# Designing a minibinder against a Frankliniella fusca pentatricopeptide repeat protein

The target was a pentatricopeptide repeat-containing protein from Frankliniella fusca, or possibly one domain of it.

Target sequence: MNLGRVSRTVLPNEKRITAPANMPELPLGTKSALKEYESFLAKSDLNLAAVCDYMSSYVRTSVADPERKSANKIPSQLLRNSLAQEMNLEGGNGKIAFRSLKLYKVFQGTLQAAFPDSDLEVADDALRRWLKDAK

Starting binder: QNDTEMDYENMSPDRMRRLSKYLLYNAKQDLEEAKQAFEASGGSDPALFSKLKQAEHKLKLVEAEVRKAKVYIAKREAEEAAAAQ

This is the structural model for those sequences.
């Protein structure tokens, strides 16, 4: 029962999607780190697209409820809980609106490519709950 | 100088396809948002009109890059198929 996180790295022939050049470190833990990352995403359309591609490795299609599970995984790779606590999806009460960020475009773009027939309502619901539960 | 240009020499055809998909989706979403904002303002806000025109131009640039990527993909896959024969 001691299957550690290392078991993912022992899969033969697993290809790693390379992080874009000059990408700031993930996950993000502070508002300052968020501002820097958002500037990186805004600098070029290719930066944004490349981060979507980088996140696609966390999409799971061979599991039950794949949209929801993927939508829970992606924000955990983008945000530490300390920063996520400063956000909600829509904004309000002095919190950062995640929906207004370039990071939301990363979330949506990654999942739209993986689930092209979905309106992503399940994904947005999962993201809303994930941000709410970041305590 | 073009922020949408891919580094074709260092990409697999599959990566070219994936990045093309993301670029195109993102540009289309930005255009839709700009259209909705301009229409919601009553169709006369000069700043929102400028953003709409910028989004239209960006989509044209992205469509051109996607067409270029398709040429590189076809060339690479033809070369790989020939090498496998």
């Amino acid at each position: 029962m001691n299957l550690g996180r290392v078991s993912r790295t022992v899969l033969p022939n697993e290809k790693r999607i390379t992080a874009p050049a000059n990408m700031p470190e993930l996950p993000l833990g502070t508002k300052s780190a968020l501002k820097e990352y958002e500037s990186f995403l805004a600098k070029s359309d290719l930066n944004l697209a490349a981060v979507c591609d980088y996140m696609s490795s966390y999409v799971r299609t061979s599991v039950a409820d794949p949209e929801r599970k993927s939508a829970n995984k992606i924000p955990s790779q983008l945000l530490r809980n300390s920063l996520a606590q400063e956000m909600n999806l829509e904004g309000g009460n002095g919190k950062i609106a995640f929906r207004s960020l370039k990071l939301y475009k990363v979330f949506q773009g990654t999942l739209q490519a993986a689930f092209p027939d979905s309106d992503l309502e399940v994904a947005d619901d999962a993201l809303r709950r994930w941000l709410k539960d970041a305590k | 100088q073009n922020d949408t240009e891919m580094d074709y020499e260092n990409m697999s055809p599959d990566r070219m396809r994936r990045l093309s998909k993301y670029l195109l989706y993102n540009a289309k979403q930005d255009l839709e948002e700009a259209k909705q904002a301009f229409e919601a303002s009553g169709g006369s806000d000069p700043a929102l009109f400028s953003k709409l025109k910028q989004a239209e131009h960006k989509l044209k640039l992205v469509e051109a890059e996607v067409r270029k990527a398709k040429v590189y993909i076809a060339k690479r896959e033809a070369e790989e198929a020939a090498a496998a024969q």

All structures and binding outcomes here come from computational predictions of the interface, and none was measured.

1. The first design was S12E+R15Y. In the starting binder, loop residue S12 had no steady target contact, while R15 in the first helix formed a salt bridge with the target's D53. The pair was predicted to be beneficial and became the running best. The binder shifted, settling Y15 against the target's T18 and bringing E12 just within reach of the target's R16. Reaching this target loop may have outweighed the lost salt bridge, though neither substitution was tested alone.

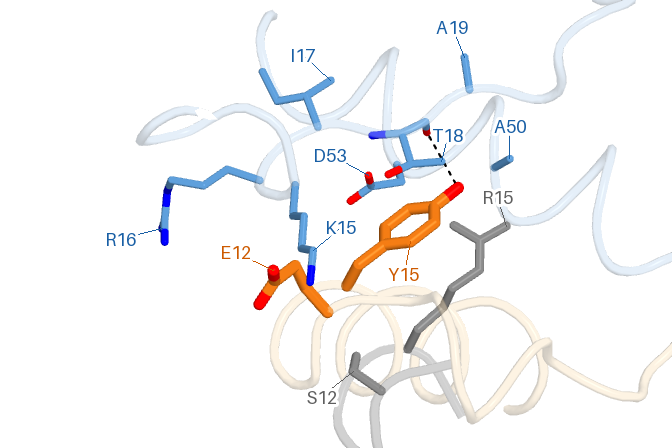
R15Y and S12E near target residues R16, I17, T18 and D53, with old side chains in gray, new ones in orange and the target's residues in blue. Each close-up shows one of several predicted models, with close polar atoms joined by dashes; only those that persist from model to model count as bonds in the text.

2. Next came Y22F+E80L. The binder's Y22 lay against the target's A49, C52, D53, G109 and A113, while E80 in the second helix had no lasting partner. The change was predicted to be neutral, and the running best stayed. F22 kept the same neighbors and L80 stayed clear of the target, suggesting that this largely nonpolar patch did not need the tyrosine hydroxyl.

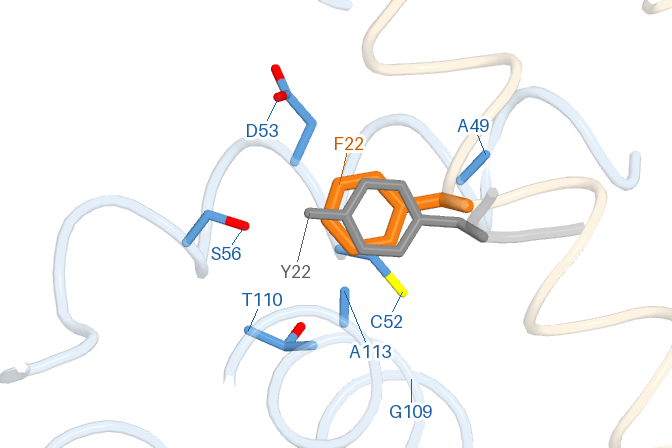
Y22F among target residues A49, C52, D53, G109 and A113.

3. D3E+K58Q altered two binder residues beside the target's D45. D3 sat close to that like charge and made backbone hydrogen bonds with the target's S44 and L46, while K58 formed a salt bridge with D45. The pair was predicted to be tolerated, with no gain, and was not kept. E3 made backbone hydrogen bonds with S44 and D45, and Q58 hydrogen-bonded to D45. This site appeared to accept more than one polar arrangement.

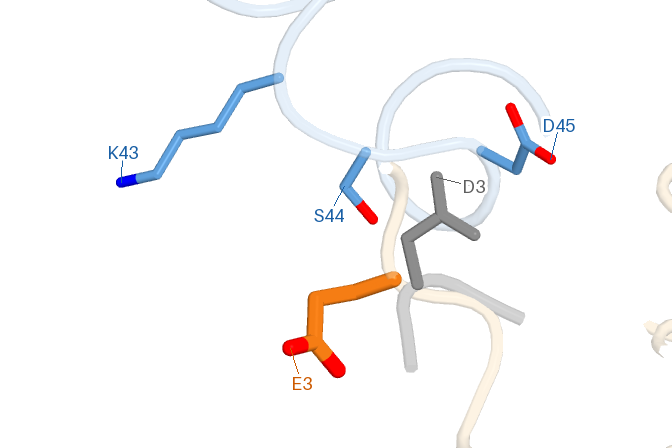
D3E beside the target's K43, S44 and D45.

4. In T4N+E12M+L19Q+E33P, the replaced residues had touched the target's D45 (T4), R16 (E12, faintly), A49 and A50 (L19), and K105 (E33, by a salt bridge). The set was predicted to be severely damaging. N4 and Q19 gained hydrogen bonds, but M12 and P33 made no steady contact. Proline probably disturbed the first helix as well as removing the salt bridge, and glutamine may have suited the alanine surface less than leucine did.

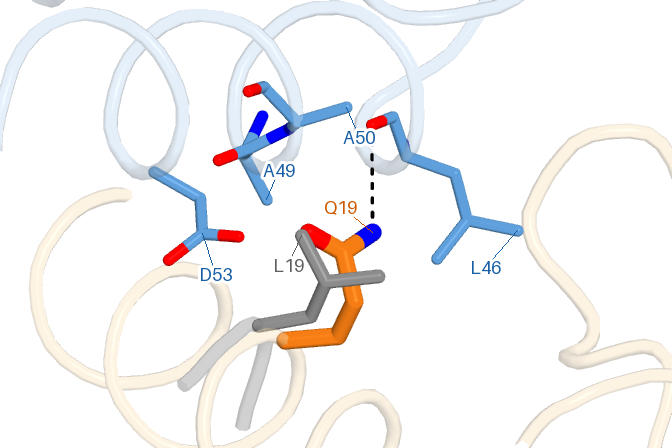
L19Q near the target's L46, A49, A50 and D53.

5. The next design was M6L+Y15N+Y22V+L23I. The binder's M6 grazed the target's L46, Y15 rested on T18, Y22 covered the patch around C52, and L23 contacted D45, L46 and A49. It underperformed badly in silico, and no reliable binding pose emerged. Losing two aromatic rings could have stripped away much of the packing, but the cause could not be pinned on one substitution.

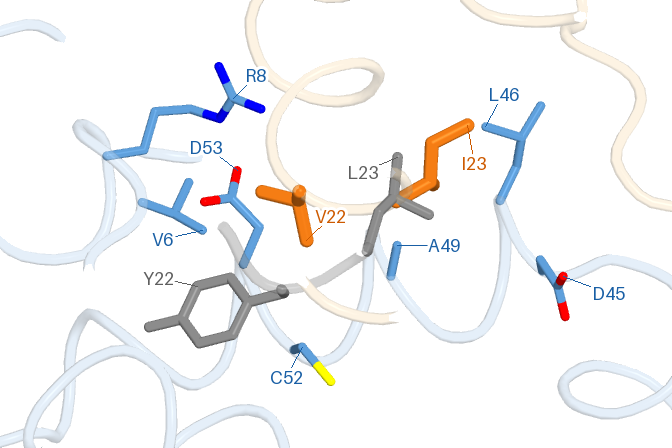
Y22V and L23I with target residues D45, L46, A49, C52 and D53.

6. E12H+Y15I+K21R+L23Y replaced the binder's E12 and Y15, beside the target's R16 and T18, along with K21, which lay on the target's A113, and L23, on D45, L46 and A49. These substitutions were expected to hurt greatly. The model could not place the binder with confidence. Tyrosine may have been too bulky for the leucine's site, although the other changes could also have contributed.

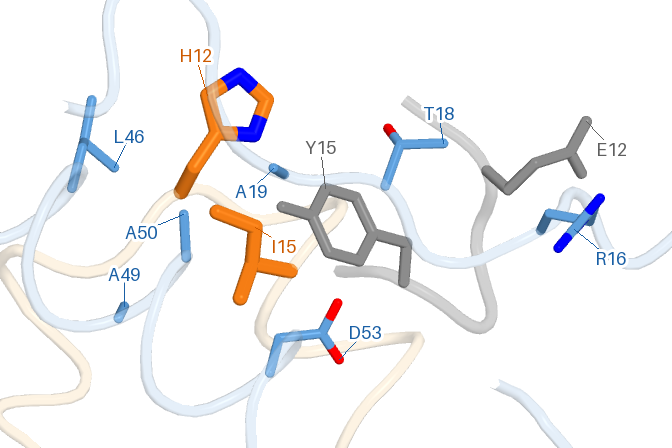
Y15I and E12H near the target's R16, T18 and A19.

7. Y22F+A74P revisited the binder's ring on the target's A49, C52, D53, G109 and A113, and changed a second-helix alanine with no steady target contact. The combination was predicted to improve binding and became the running best. F22 held the same contacts and P74 made none, so the contacts did not explain the gain. Proline might have reshaped the second helix, but it was never tried alone.

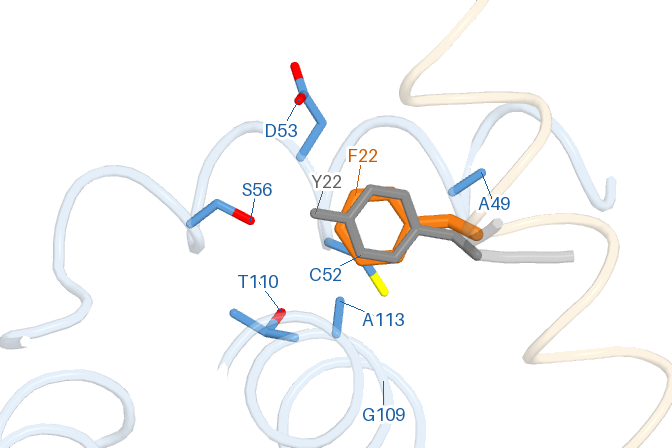
Y22F with the target's A49, C52, D53, G109 and A113.

8. N10P+Y72W followed. In the running best, loop residue N10 packed against the target's I17 and shared a backbone hydrogen bond with it, while Y72 was away from the interface. The predicted effect was strongly deleterious. The binder moved, P10 made a backbone hydrogen bond to the target's R8 instead, and W72 found no partner. The binder's M11 and E12 lost their packing on I17 and R16. Proline has no backbone NH and restricts the chain, so it plausibly disrupted the pairing of the two loops.

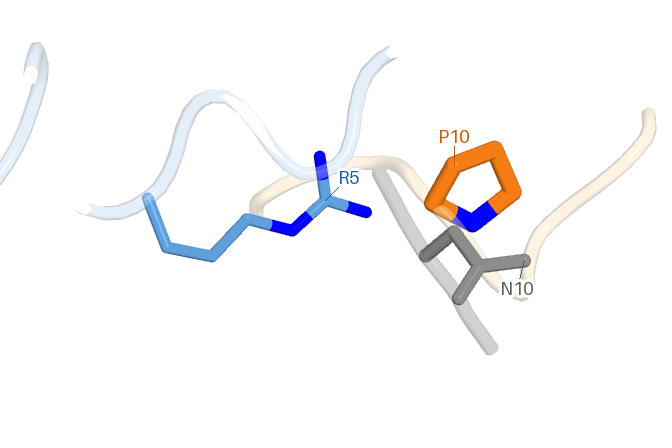
N10P near the target's R5, with the old binder laid onto the new pose.

9. E5D+F22L+L23Y+E80R changed E5, which brushed the target's L46, and F22 and L23, which lay around the target's A49. It also changed E80, which by now formed a salt bridge with the target's R16. The design was predicted to impair binding severely and had no dependable pose. Reshaping adjacent hydrophobic side chains may have spoiled the fit, and R80 would have put a positive charge near R16.

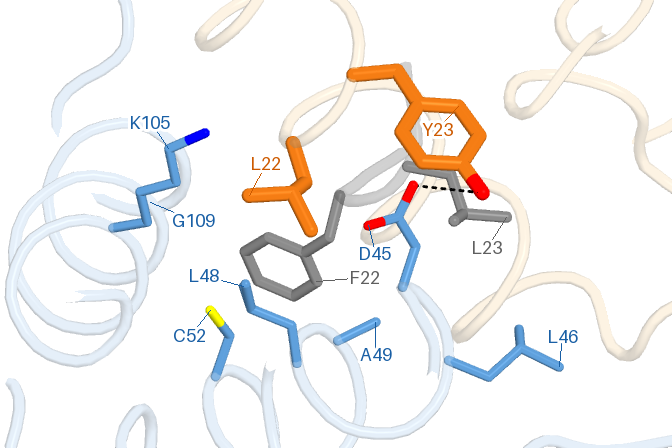
F22L and L23Y near target residues D45, L46, A49 and C52.

10. E12S+Y15R restored two starting residues. In the running best, E12 packed on the target's R16 and T18 and shared a backbone hydrogen bond with I17, while Y15 covered I17, T18 and A19. The reversal was expected to hurt substantially. The pose shifted, S12 lost steady contact, and R15 only skimmed the target's T18, A50 and D53. The binder's N10 and M11 also let go of I17, supporting the idea that this pair helped secure the target loop.

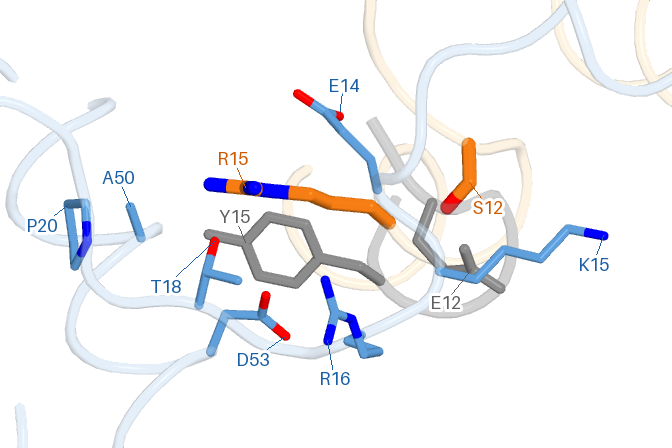
Y15R and E12S near the target's R16, T18, A50 and D53.

11. With M11Y+R76E, the residues replaced were M11, which rested on the target's I17, and R76, which sat near the like-charged target residue R16. This design underperformed the running best in silico. Y11 still packed on I17 and E76 gained a salt bridge with R16, but the binder's N10, D3 and K58 lost packing on I17, S44 and D45, respectively. The larger ring may have unsettled the binder's loop. In any case, an added salt bridge did not guarantee a better prediction.

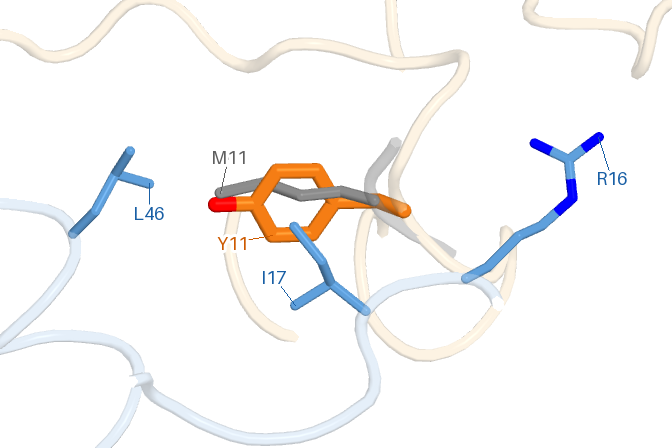
M11Y beside target residues R16, I17 and L46.

12. Y15R+F22H replaced the binder's rings on the target's I17, T18 and A19 (Y15) and on the patch around C52 (F22). The result was predicted to be neutral, leaving the running best in place. In a shifted pose, R15 barely reached A50 and D53, and H22 kept A49, C52 and D53 but lost G109 and A113. The binder's N10 and M11 came off I17. The contacts did not explain why these losses were tolerated. Compared with design 10, keeping E12 may have mattered, although position 22 differed too.

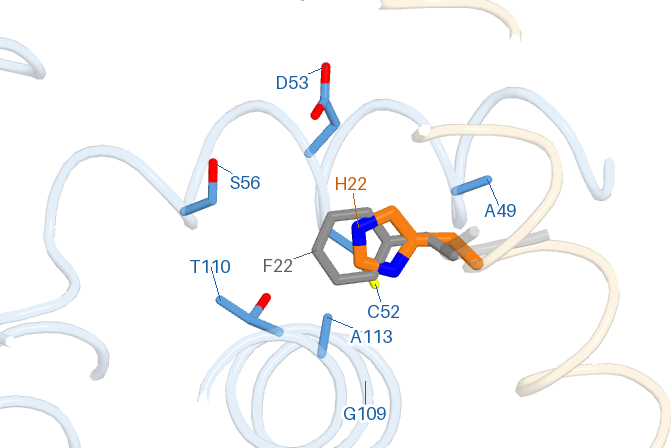
F22H with the target's A49, C52, D53, G109 and A113.

13. D3N+L19F+L23M+D30F altered the binder's contacts with the target's S44 (D3), A49 and A50 (L19), D45, L46 and A49 (L23), and K105 (D30, a salt bridge). The set was predicted to be highly damaging, and its placement on the target was uncertain. F30 could not pair with lysine's charge, and replacing both leucines may have upset the close fit over A49.

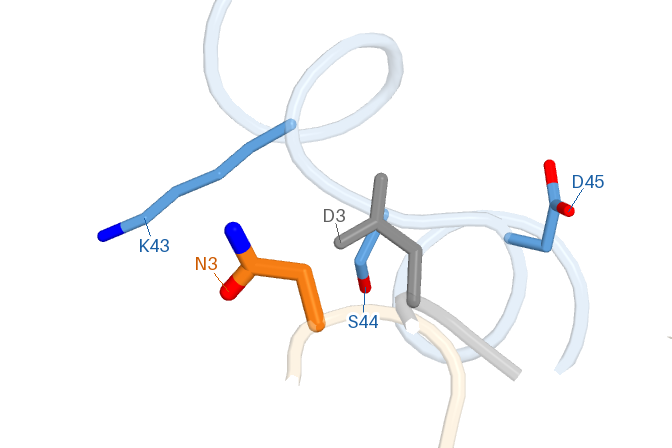
D3N near the target's K43, S44 and D45, with the variant laid onto the earlier design's pose.

14. N10I+R76D returned to N10, the binder's backbone partner for the target's I17, and R76, near the target's R16. Predicted binding was greatly impaired, with no trustworthy pose. Asparagine adopts backbone shapes that are difficult for both isoleucine and proline, which could explain this design and design 8. A contribution from D76 could not be excluded.

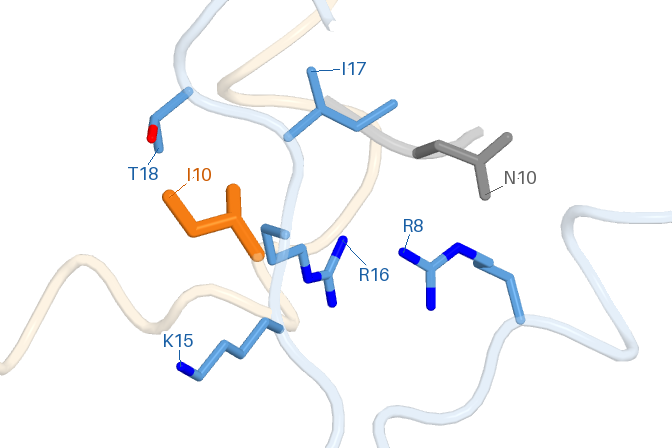
N10I near the target's R16, I17 and T18, with the variant laid onto the earlier design's pose.

15. R18H+E80D shortened two binder residues that formed salt bridges, R18 with the target's D53 and E80 with the target's R16. The pair was predicted to be markedly deleterious. In the altered pose, H18 touched D53 and hydrogen-bonded to the backbone of the target's A49, while D80 made no steady contact. The binder's N10 also left I17. Histidine, shorter and mostly uncharged, was probably a poor stand-in for arginine, though both salt bridges vanished together.

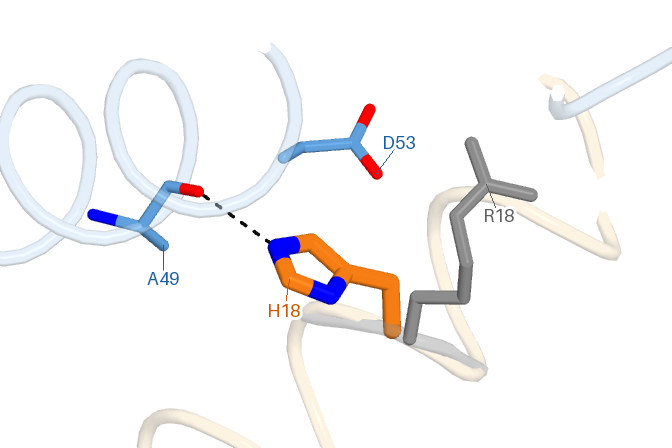
R18H beside the target's A49 and D53, with the old binder laid onto the new pose.

16. In S20V+Y25I+Q29L+E80L, the binder's S20 and Q29 had no steady target contact, Y25 only grazed the target's Q112, and E80 was paired with R16. The combination was predicted to be advantageous and became the running best. I25 packed on the target's Q112 and A113, L29 on Q108, and L80 on R16, while V20 made no lasting contact. The binder's E12 took over the salt bridge with R16, and R76 no longer sat close to that charge. Broader nonpolar packing probably helped, although no substitution was isolated.

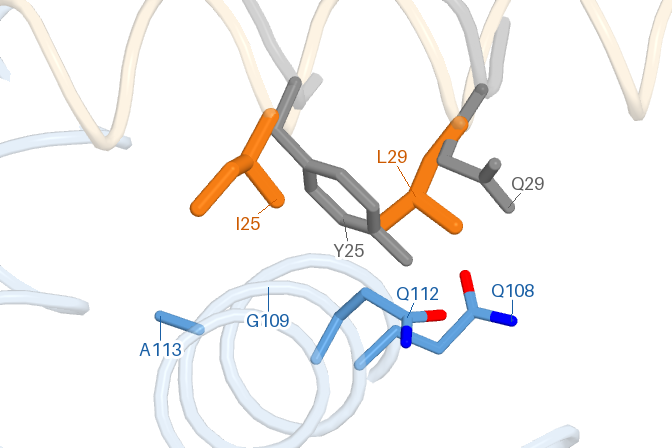
Y25I and Q29L beside target residues Q108, G109, Q112 and A113.

Design 16 was the best overall, with a confidently modelled interface and far better predicted binding than the start. It carried S12E+R15Y+S20V+Y22F+Y25I+Q29L+A74P+E80L.

Final binder: QNDTEMDYENMEPDYMRRLVKFLLINAKLDLEEAKQAFEASGGSDPALFSKLKQAEHKLKLVEAEVRKAKVYIPKREAELAAAAQ

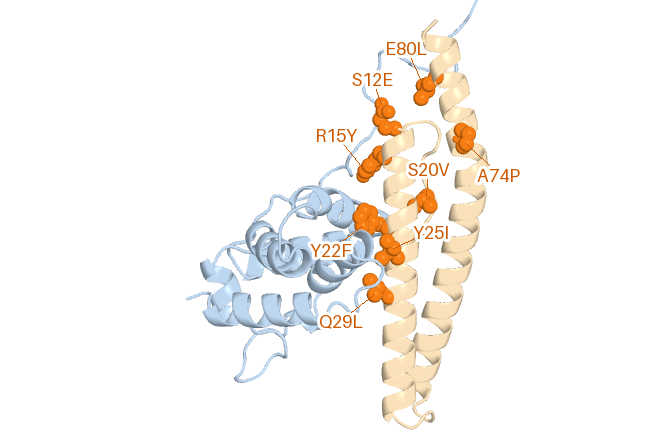
The final complex, with the target in pale blue, the binder in pale orange and side chains that differ from the start as orange spheres.

Against this target, the predictions favored a nonpolar helix face bordered by charged partners. The binder's L19 and L23 covered the area around the target's A49, a ring at position 22 lay over C52, and the aliphatic I25 and L29 extended the packing to Q108, Q112 and A113. Positive R18 met the target's D53, lysine or glutamine at 58 met D45, and acidic D30 and E33 met K105. The predictions also favored holding the target's loop from R16 to A19 with the binder's N10, M11, E12 and Y15, combining backbone hydrogen bonds, packing and a glutamate for R16.

The changes to avoid, judging from combined substitutions, were replacing N10, E12, L19 or L23, losing the ring at 22, and removing the charge at 18, 30 or 33. Every design that did so fared much worse in the predictions, though the blame was always shared with other substitutions.